Mutating a minibinder against a bacteriophage CI repressor

The target, a bacteriophage CI repressor protein from Campylobacter sp. FOBRC14 (possibly just one domain of it): MTKKEFDDTLKRLSLSRQEFCKITGLAYSTVSNWNDEKLPLPSWVDSWLVNYERSSSYDEIKRQILKIECPKNSIILSMADTNEHIIVEKKEPKVGDKVVVMNDAQMSVKEYPAKGEIIGVVVQILKK

The starting design, a 73-residue minibinder: SKEDVDRAFRVMKIASRLAKEFGLRLPSAAYDFQDGKNIFLLRDKSGRRKQAVVPTSLSEEEIRRIFEETANN

Computed backbone of the complex, before any changes:
């Protein structure tokens, strides 16, 4: 991982160098002194940032789901391609409602009326 | 409830790791609050569609057996 890639990744994750140092236990000067020529980034940094993003995403999504106070007739749908979590309620849809349909073992969001097996009416879409 | 969400995401994390281990893609999953189970929609290397149904009460070892069997069928 280059120094530029590291800085760009921190930006994308909304993580400052100070926060990175606090969580990892590294001194700020250690991180500031990394350079691609003589002090390249340690190889573990890339893997650490990947795991950090994954862990933070789950914790944030769980917190948001708990705020919705999902009723028992709810389903949490997780979509890898869009990196979304969709809360649906198993209830009768109305024309114009957003619904999740199952077609050929694939799920997608559509506006009712829609073709396919309706899994539920969209309550909220949670994005990364 | 918090317990339901925690159990669902525990299984989700285990399933994501196991799918990668067994060479399965995991494009989507569901957790049903009423039934207390996760449903994983999977694809094998040839693109064949597969499904794994996992109650949240299962141990990691039991979940592994489900994914191993899914990958081999």
């Amino acid at each position: 991982m280059t120094k530029k890639e590291f800085d760009d990744t921190l930006k994308r994750l909304s993580l400052s160098r100070q926060e990175f140092c606090k969580i990892t236990g590294l001194a700020y000067s250690t991180v500031s002194n990394w350079n691609d020529e003589k002090l390249p980034l340690p190889s573990w940094v890339d893997s650490w940032l990947v795991n950090y993003e994954r862990s933070s995403s789950y914790d944030e999504i769980k917190r948001q789901i708990l705020k919705i106070e999902c009723p028992k007739n709810s389903i949490i749908l997780s979509m890898a391609d869009t990196n979304e979590h969709i809360i649906v309620e198993k209830k009768e849809p109305k024309v114009g409602d957003k619904v999740v349909v199952m077609n050929d073992a694939q799920m997608s969001v559509k506006e009712y009326p829609a073709k396919g097996e309706i899994i539920g009416v969209v309550v909220q879409i949670l994005k990364k | 409830s918090k317990e339901d969400v925690d159990r669902a995401f525990r299984v989700m994390k285990i399933a994501s790791r196991l799918a990668k281990e067994f060479g399965l893609r995991l494009p989507s999953a569901a957790y049903d609050f009423q039934d207390g189970k996760n449903i994983f929609l999977l694809r094998d290397k040839s693109g064949r569609r597969k499904q794994a149904v996992v109650p949240t009460s299962l141990s990691e070892e039991e979940i592994r057996r489900i994914f191993e069997e899914t990958a081999n069928n």

The site has two main parts. A target helix presents Y58, I61, K62, I65 and L66 to the binder's first helix. Nearby, a target segment running from S74 to A80 forms backbone hydrogen bonds with the binder's first strand and its flanking loops. All structures and changes in binding described here are computed, not measured. Each design mutates the running best, initially the starting design, and is compared with it.

Design 1 makes F33→P and R49→L. Binder F33 lies against the target's C70, K72, S74 and I76 and shares a backbone hydrogen bond with S74, while R49 touches the target's D104 and A105. How does it fare?

Result: The pair is predicted to be severely damaging, and the binder cannot be placed reliably. Proline has no backbone NH and restricts the loop, which may disrupt the pairing with S74, though R49→L could contribute.

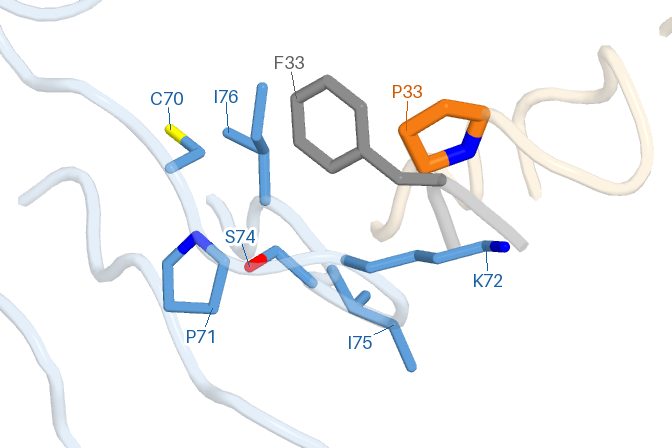
F33→P near the target's C70, K72, S74 and I76, with the old side chain in gray, the new one in orange and target residues in blue. Throughout, dashed lines are the polar contacts of just the one model drawn; the text goes by what most predictions agree on, which may be fewer bonds.

Design 2 combines F33→I with Q34→E. Next to F33 in the loop, binder Q34 hydrogen-bonds to the target's K90 and, backbone to backbone, to K72. What follows?

Result: The modelled interaction gets weaker. E34 forms a salt bridge with K90, but both positions lose touch with K72. The charge pair apparently cannot make up for a less complete fit of the loop.

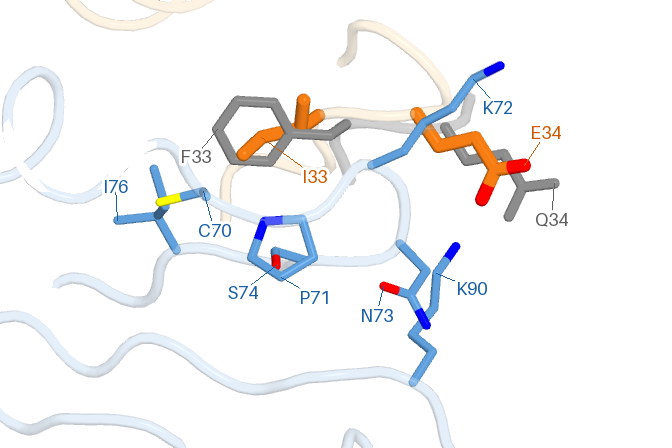
F33→I and Q34→E beside the target's C70, K72, S74, I76 and K90.

Design 3 pairs F33→I with V5→A, at a helix position resting on the target's K62 and L66. What do two smaller side chains do?

Result: They are expected to hurt. A5 keeps its partners, but I33 loses the target's C70 and K72, and binder Q34 lets go of K90. Both I33 designs fall behind, suggesting that isoleucine fills this spot less well than a flat ring.

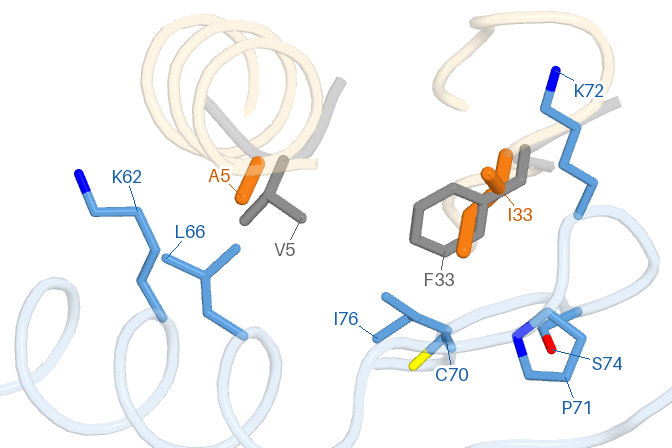
F33→I and V5→A with the target's K62, L66, C70, S74 and I76.

Design 4 makes F33→H and K2→E. The phenylalanine covers the target's C70 and I76, and the lysine touches its L66. Where does this pair land?

Result: It comes out behind in the prediction. E2 still meets L66, but H33 leaves C70 and I76, and binder Q34 loses its bond to K90. A smaller, polar ring probably suits this nonpolar patch poorly.

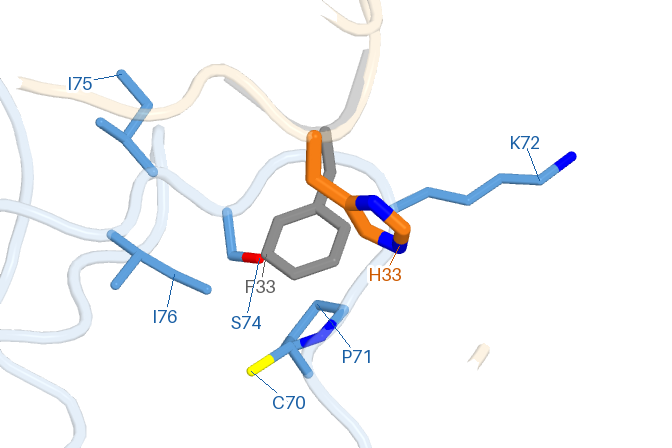
F33→H near the target's C70, K72, S74 and I76.

Design 5 makes D32→N and L41→F. Binder D32 touches the target's I75 and forms a salt bridge with K90, and L41 contacts the target's M102. What is the effect?

Result: The modelled interaction gets much weaker. F41 also reaches the target's M107, but neutral N32 cannot form the salt bridge, and binder F33 loses its backbone bond to S74. The charge may hold this end of the strand in place, although the bulkier F41 could also shift it.

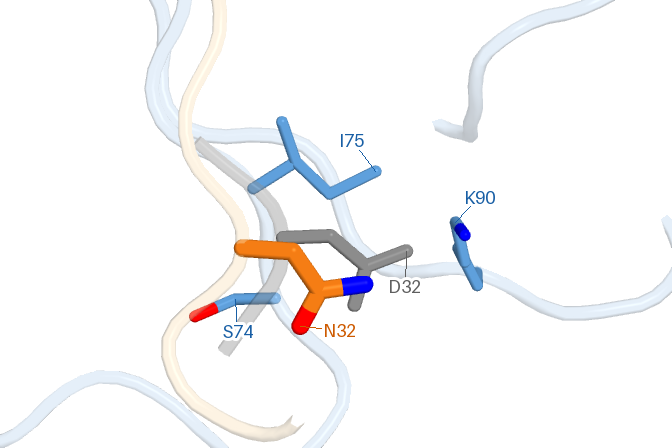
D32→N beside the target's S74, I75 and K90.

Design 6 introduces D6→I and S28→V. Binder D6 forms a salt bridge with the target's K62, and S28 only grazes its S78, M79 and M107. How do two nonpolar replacements do?

Result: They are predicted to be damaging. I6 meets the target's I61 and I65, and V28 meets M107, but the salt bridge goes and binder K2 and V5 leave L66. The helix seems to settle into a less favorable position.

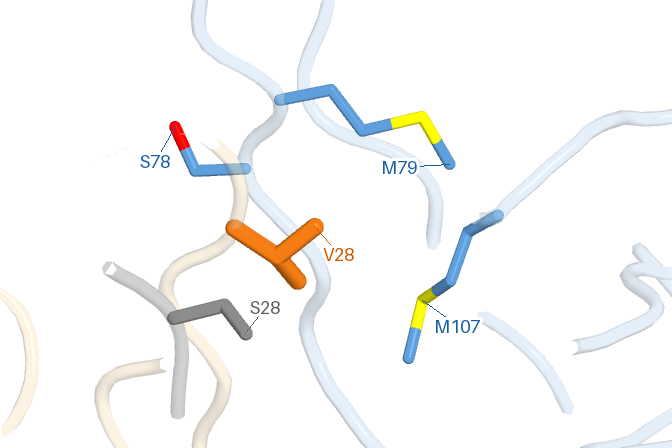
S28→V near the target's S78, M79 and M107.

Design 7 makes F9→Y and R49→Q. Binder F9 sits among the target's Y58, I61, K62 and I65, and R49 touches A105 and hydrogen-bonds to the backbone of D104. What happens?

Result: The pair is predicted to be advantageous and becomes the running best. Y9 keeps the ring's contacts, adds the target's I76 and H85, and hydrogen-bonds to H85. Binder S16 gains a bond to the target's R54, while Q49 retains only A105. The tyrosine hydroxyl finding a polar partner is the likely gain, though neither mutation is tested alone.

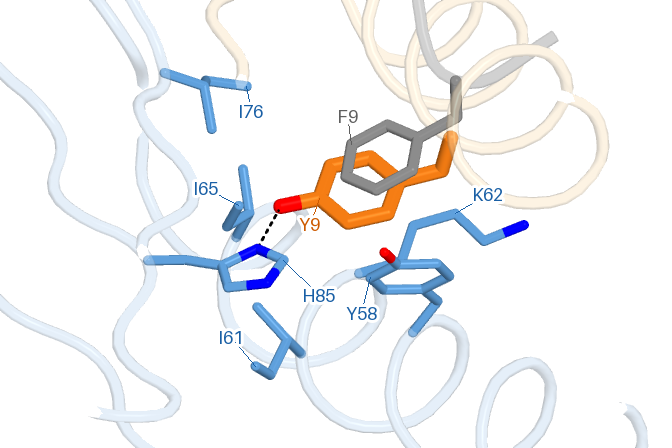
F9→Y among the target's Y58, I61, K62, I65, I76 and H85.

Design 8 makes S28→L and A29→S. Binder S28 has only slight contact with the target, whereas A29 pairs with the backbone of its S78. Does the prediction move?

Result: The mutations are predicted to be tolerated, with no clear change, and are not carried forward. L28 reaches the target's M102 and M107, and S29 keeps the backbone bond. Binder S16 loses contact with the target's Y58, which might offset any gain.

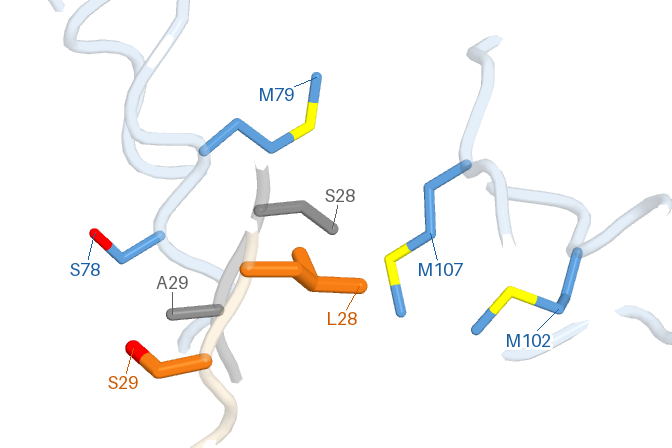
S28→L and A29→S near the target's S78, M79, M102 and M107.

Design 9 makes L26→A and Y31→H. Binder L26 merely brushes the target's A80, while Y31 meets I76 through both packing and a backbone bond. What is the outcome?

Result: The pair is expected to hurt badly, and no dependable complex emerges. Histidine may cover I76 less well, or L26 may be needed to support the binder's own loop.

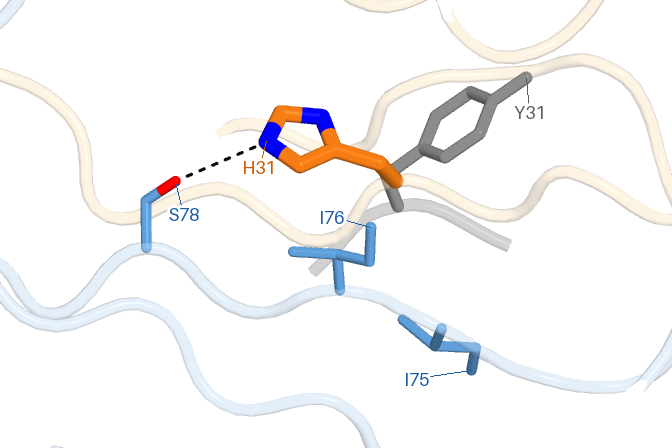
Y31→H beside the target's I75, I76 and S78.

Design 10 makes D32→F and Q34→Y. In the running best, both binder residues bond to the target's K90, with D32 also touching I75 and Q34 touching N73. How do aromatics fare here?

Result: They come out far behind in the prediction, with the binder's position uncertain. As with asparagine, losing the negative charge beside K90 is a plausible cause, and two large rings may also crowd the site.

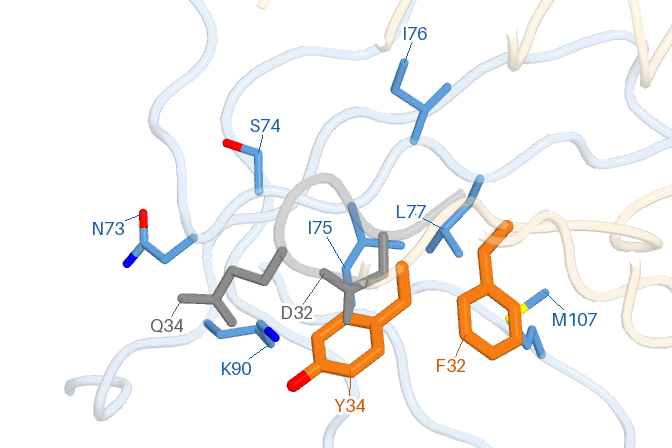
D32→F and Q34→Y, laid onto the earlier design's pose, near the target's N73, I75 and K90.

Design 11 makes Y9→K and Q34→H. Binder Y9 nestles between the target's helix, I76 and H85, and Q34 contacts its N73 and K90. What is expected?

Result: The pair is predicted to be very damaging, leaving no trustworthy binding arrangement. Lysine would put a positive charge into a mostly nonpolar pocket beside the target's K62. That seems the likelier problem, but H34 may share the blame.

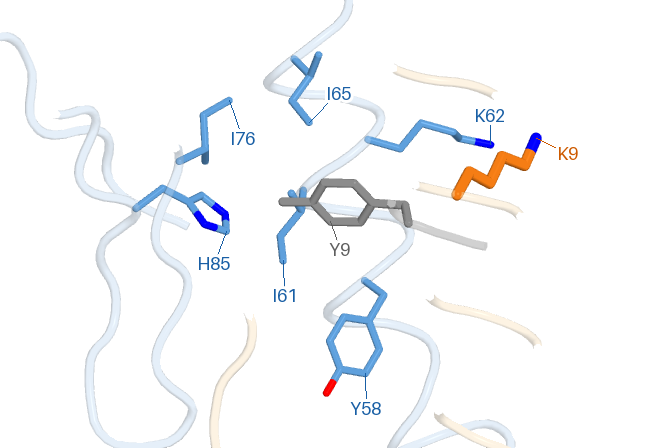
Y9→K among the target's Y58, I61, K62, I65, I76 and H85.

Design 12 makes D4→L and L26→R. Binder D4 has no lasting contact with the target, and L26 just skims its A80. What comes of changing them?

Result: The modelled interaction gets far weaker. L4 stays off the interface and R26 forms a salt bridge with the target's D81, but binder P27 loses its backbone bond to A80 and Y31 no longer rests against I76. The new charge pair may come at the cost of a distorted loop and strand.

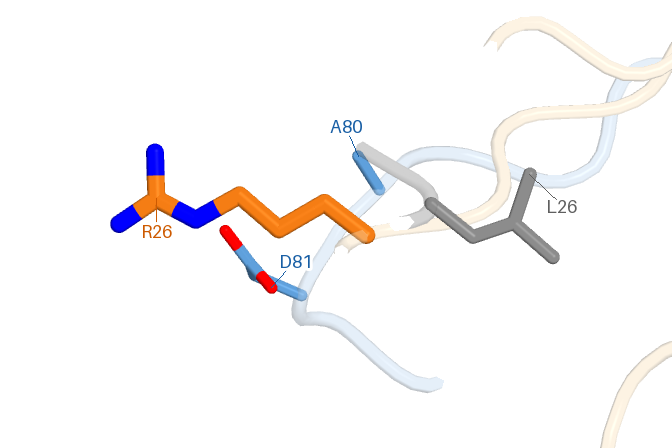
L26→R near the target's A80 and D81.

Design 13 makes L26→M and A30→V. Both binder residues touch the target only lightly, L26 at A80 and A30 at I75, I76 and L77. How does it compare?

Result: It falls far behind in the prediction, without a credible docked structure. The contacts do not explain this. Valine may crowd the paired strands, or the loop may need leucine's particular shape.

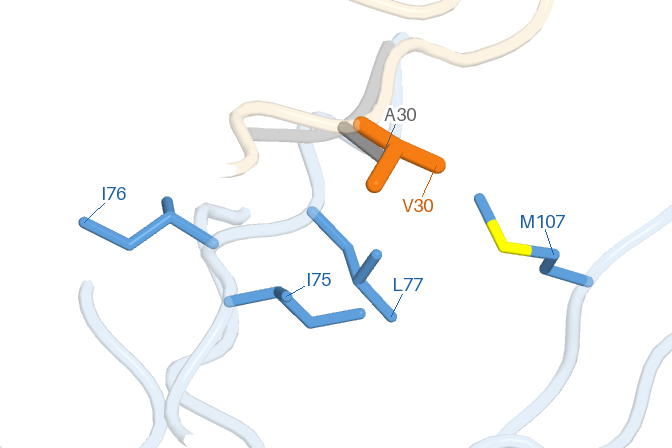
A30→V beside the target's I75, I76, L77 and M107.

Design 14 makes K2→A and Y9→L. Binder K2 touches the target's L66, and Y9 spans the pocket from Y58 to H85. What changes?

Result: The pair is expected to hurt greatly. A2 still meets L66, but L9 retains only Y58 and K62. Binder K13 loses a salt bridge with the target's D59, and S16 its bond to R54. Leucine is probably too short to fill the pocket and steady the helix.

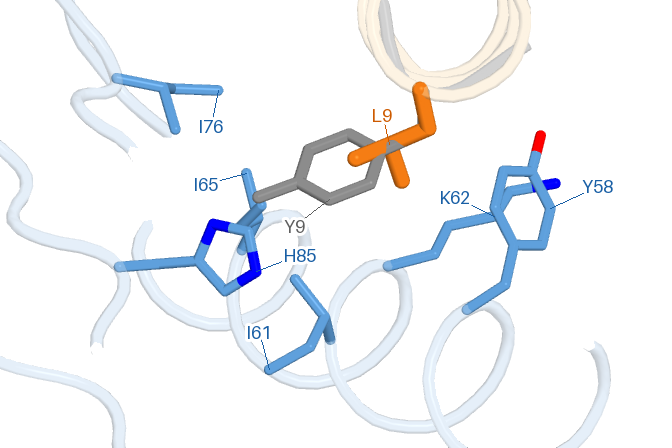
Y9→L among the target's Y58, I61, K62, I65, I76 and H85.

Design 15 combines K2→E, beside the target's L66, with K13→R. Binder K13 lies against the target's S55 and Y58 and pairs with D59. What does the prediction say?

Result: The modelled interaction gets weaker. E2 gains a salt bridge with the target's K62, but R13 loses the one with D59 and hardly reaches Y58. Binder V5 also leaves L66. Arginine's broader tip may not fit where lysine does, or E2 may tug the helix aside.

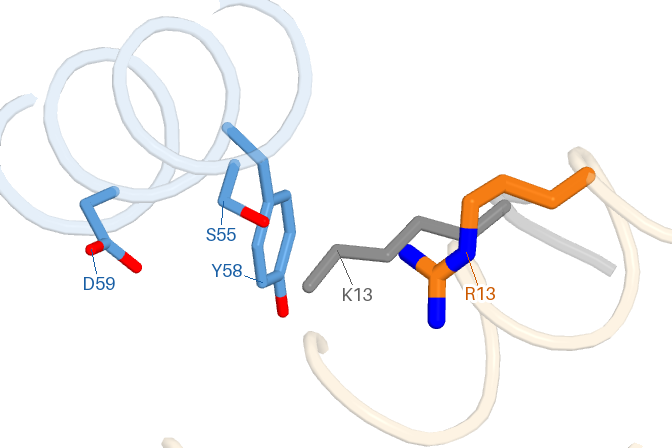
K13→R near the target's S55, Y58 and D59.

Design 16 makes D6→T and S28→Y. Binder D6 pairs with the target's K62, and S28 sits at the fringe of its S78, M79 and M107. How does it do?

Result: It comes out ahead in the prediction and becomes the running best. T6 gives up the salt bridge, but Y28 lies against the target's M79, Q106 and M107 and hydrogen-bonds to the backbone of M107. The ring and hydroxyl probably supply the gain, making a combination of contacts that valine and leucine do not, though T6 may play a part.

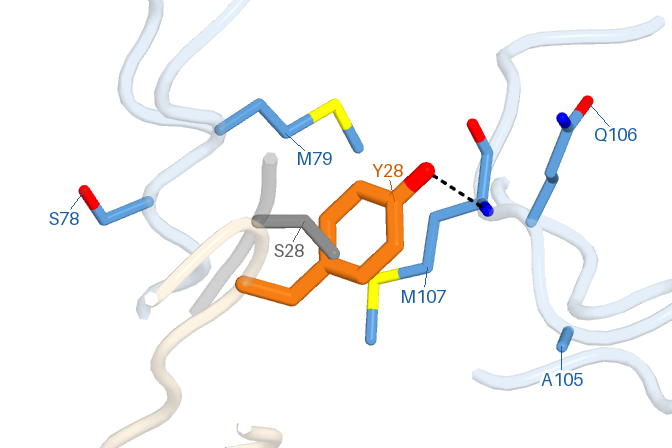
S28→Y near the target's S78, M79, Q106 and M107.

Design 17 makes V5→F and Y28→N. Binder V5 now rests on the target's I65 and L66, and Y28 on its M79, Q106 and M107. What is the effect?

Result: The pair is predicted to be strongly damaging, and the complex cannot be modelled with confidence. Asparagine lacks the ring's reach, but serine is also small and gives a workable complex, so crowding by F5 may well contribute.

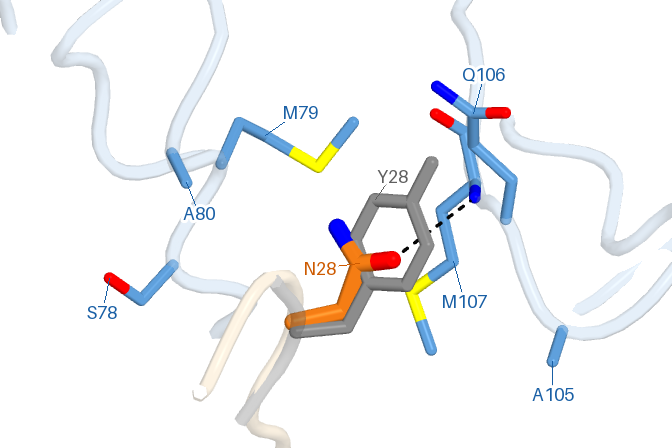
Y28→N near the target's S78, M79, Q106 and M107.

Design 18 makes K13→D and Y31→R. Binder K13 touches the target's Y58 and pairs with D59, while Y31 covers its I76. What follows?

Result: The modelled interaction gets much weaker. R31 keeps contact with I76 and adds hydrogen bonds to its backbone and to S78, but D13 loses the salt bridge and binder Y9 leaves I76. Repulsion between D13 and the target's D59 is a likely cost, and arginine may disturb the packing around I76.

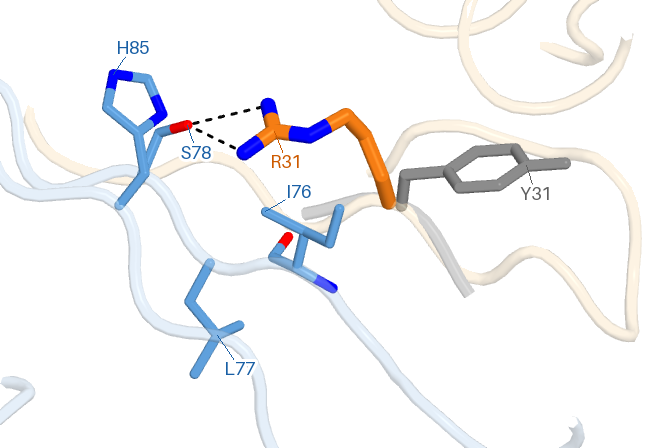
Y31→R near the target's I76, L77, S78 and H85.

The best overall is design 16, which carries D6→T, F9→Y, S28→Y and R49→Q. It comes out far ahead of the starting design in the prediction, with a confidently modelled interface.

Its sequence: SKEDVTRAYRVMKIASRLAKEFGLRLPYAAYDFQDGKNIFLLRDKSGRQKQAVVPTSLSEEEIRRIFEETANN

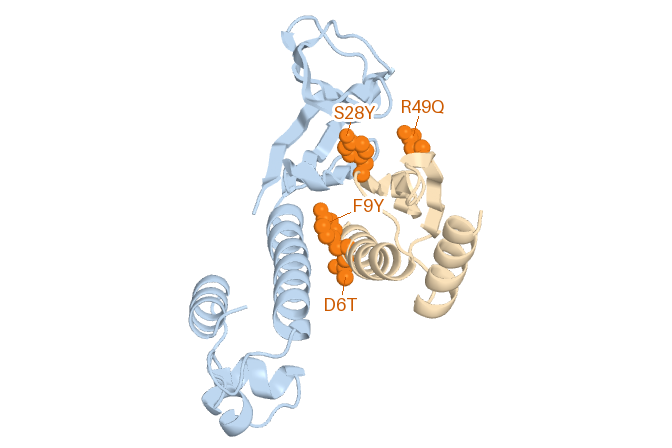
The whole final complex, with the target in pale blue, the binder in pale orange and side chains that differ from the start as orange spheres.

Since the mutations come in pairs, preferences at single positions remain inferences. The predictions favor two binder tyrosines that combine packing with a hydrogen bond: Y9, in the pocket between the target's helix, I76 and H85, and Y28, against the target's M79, Q106 and M107. They also favor intact backbone pairing of binder P27, A29, Y31 and F33 with the target's A80, S78, I76 and S74, with the rings of Y31 and F33 covering I76.

Around this core, the predictions favor a modest nonpolar residue at binder position 5, lysine at 13 facing the target's D59, and aspartate at 32 with glutamine at 34 facing its K90. Binder L26 and A30 are best left alone despite their slight contacts. The predictions argue against proline or smaller side chains at 33, lysine or leucine at 9, removing or reversing the charges at 13 and 32, and gaining a salt bridge at the expense of backbone pairing or core packing.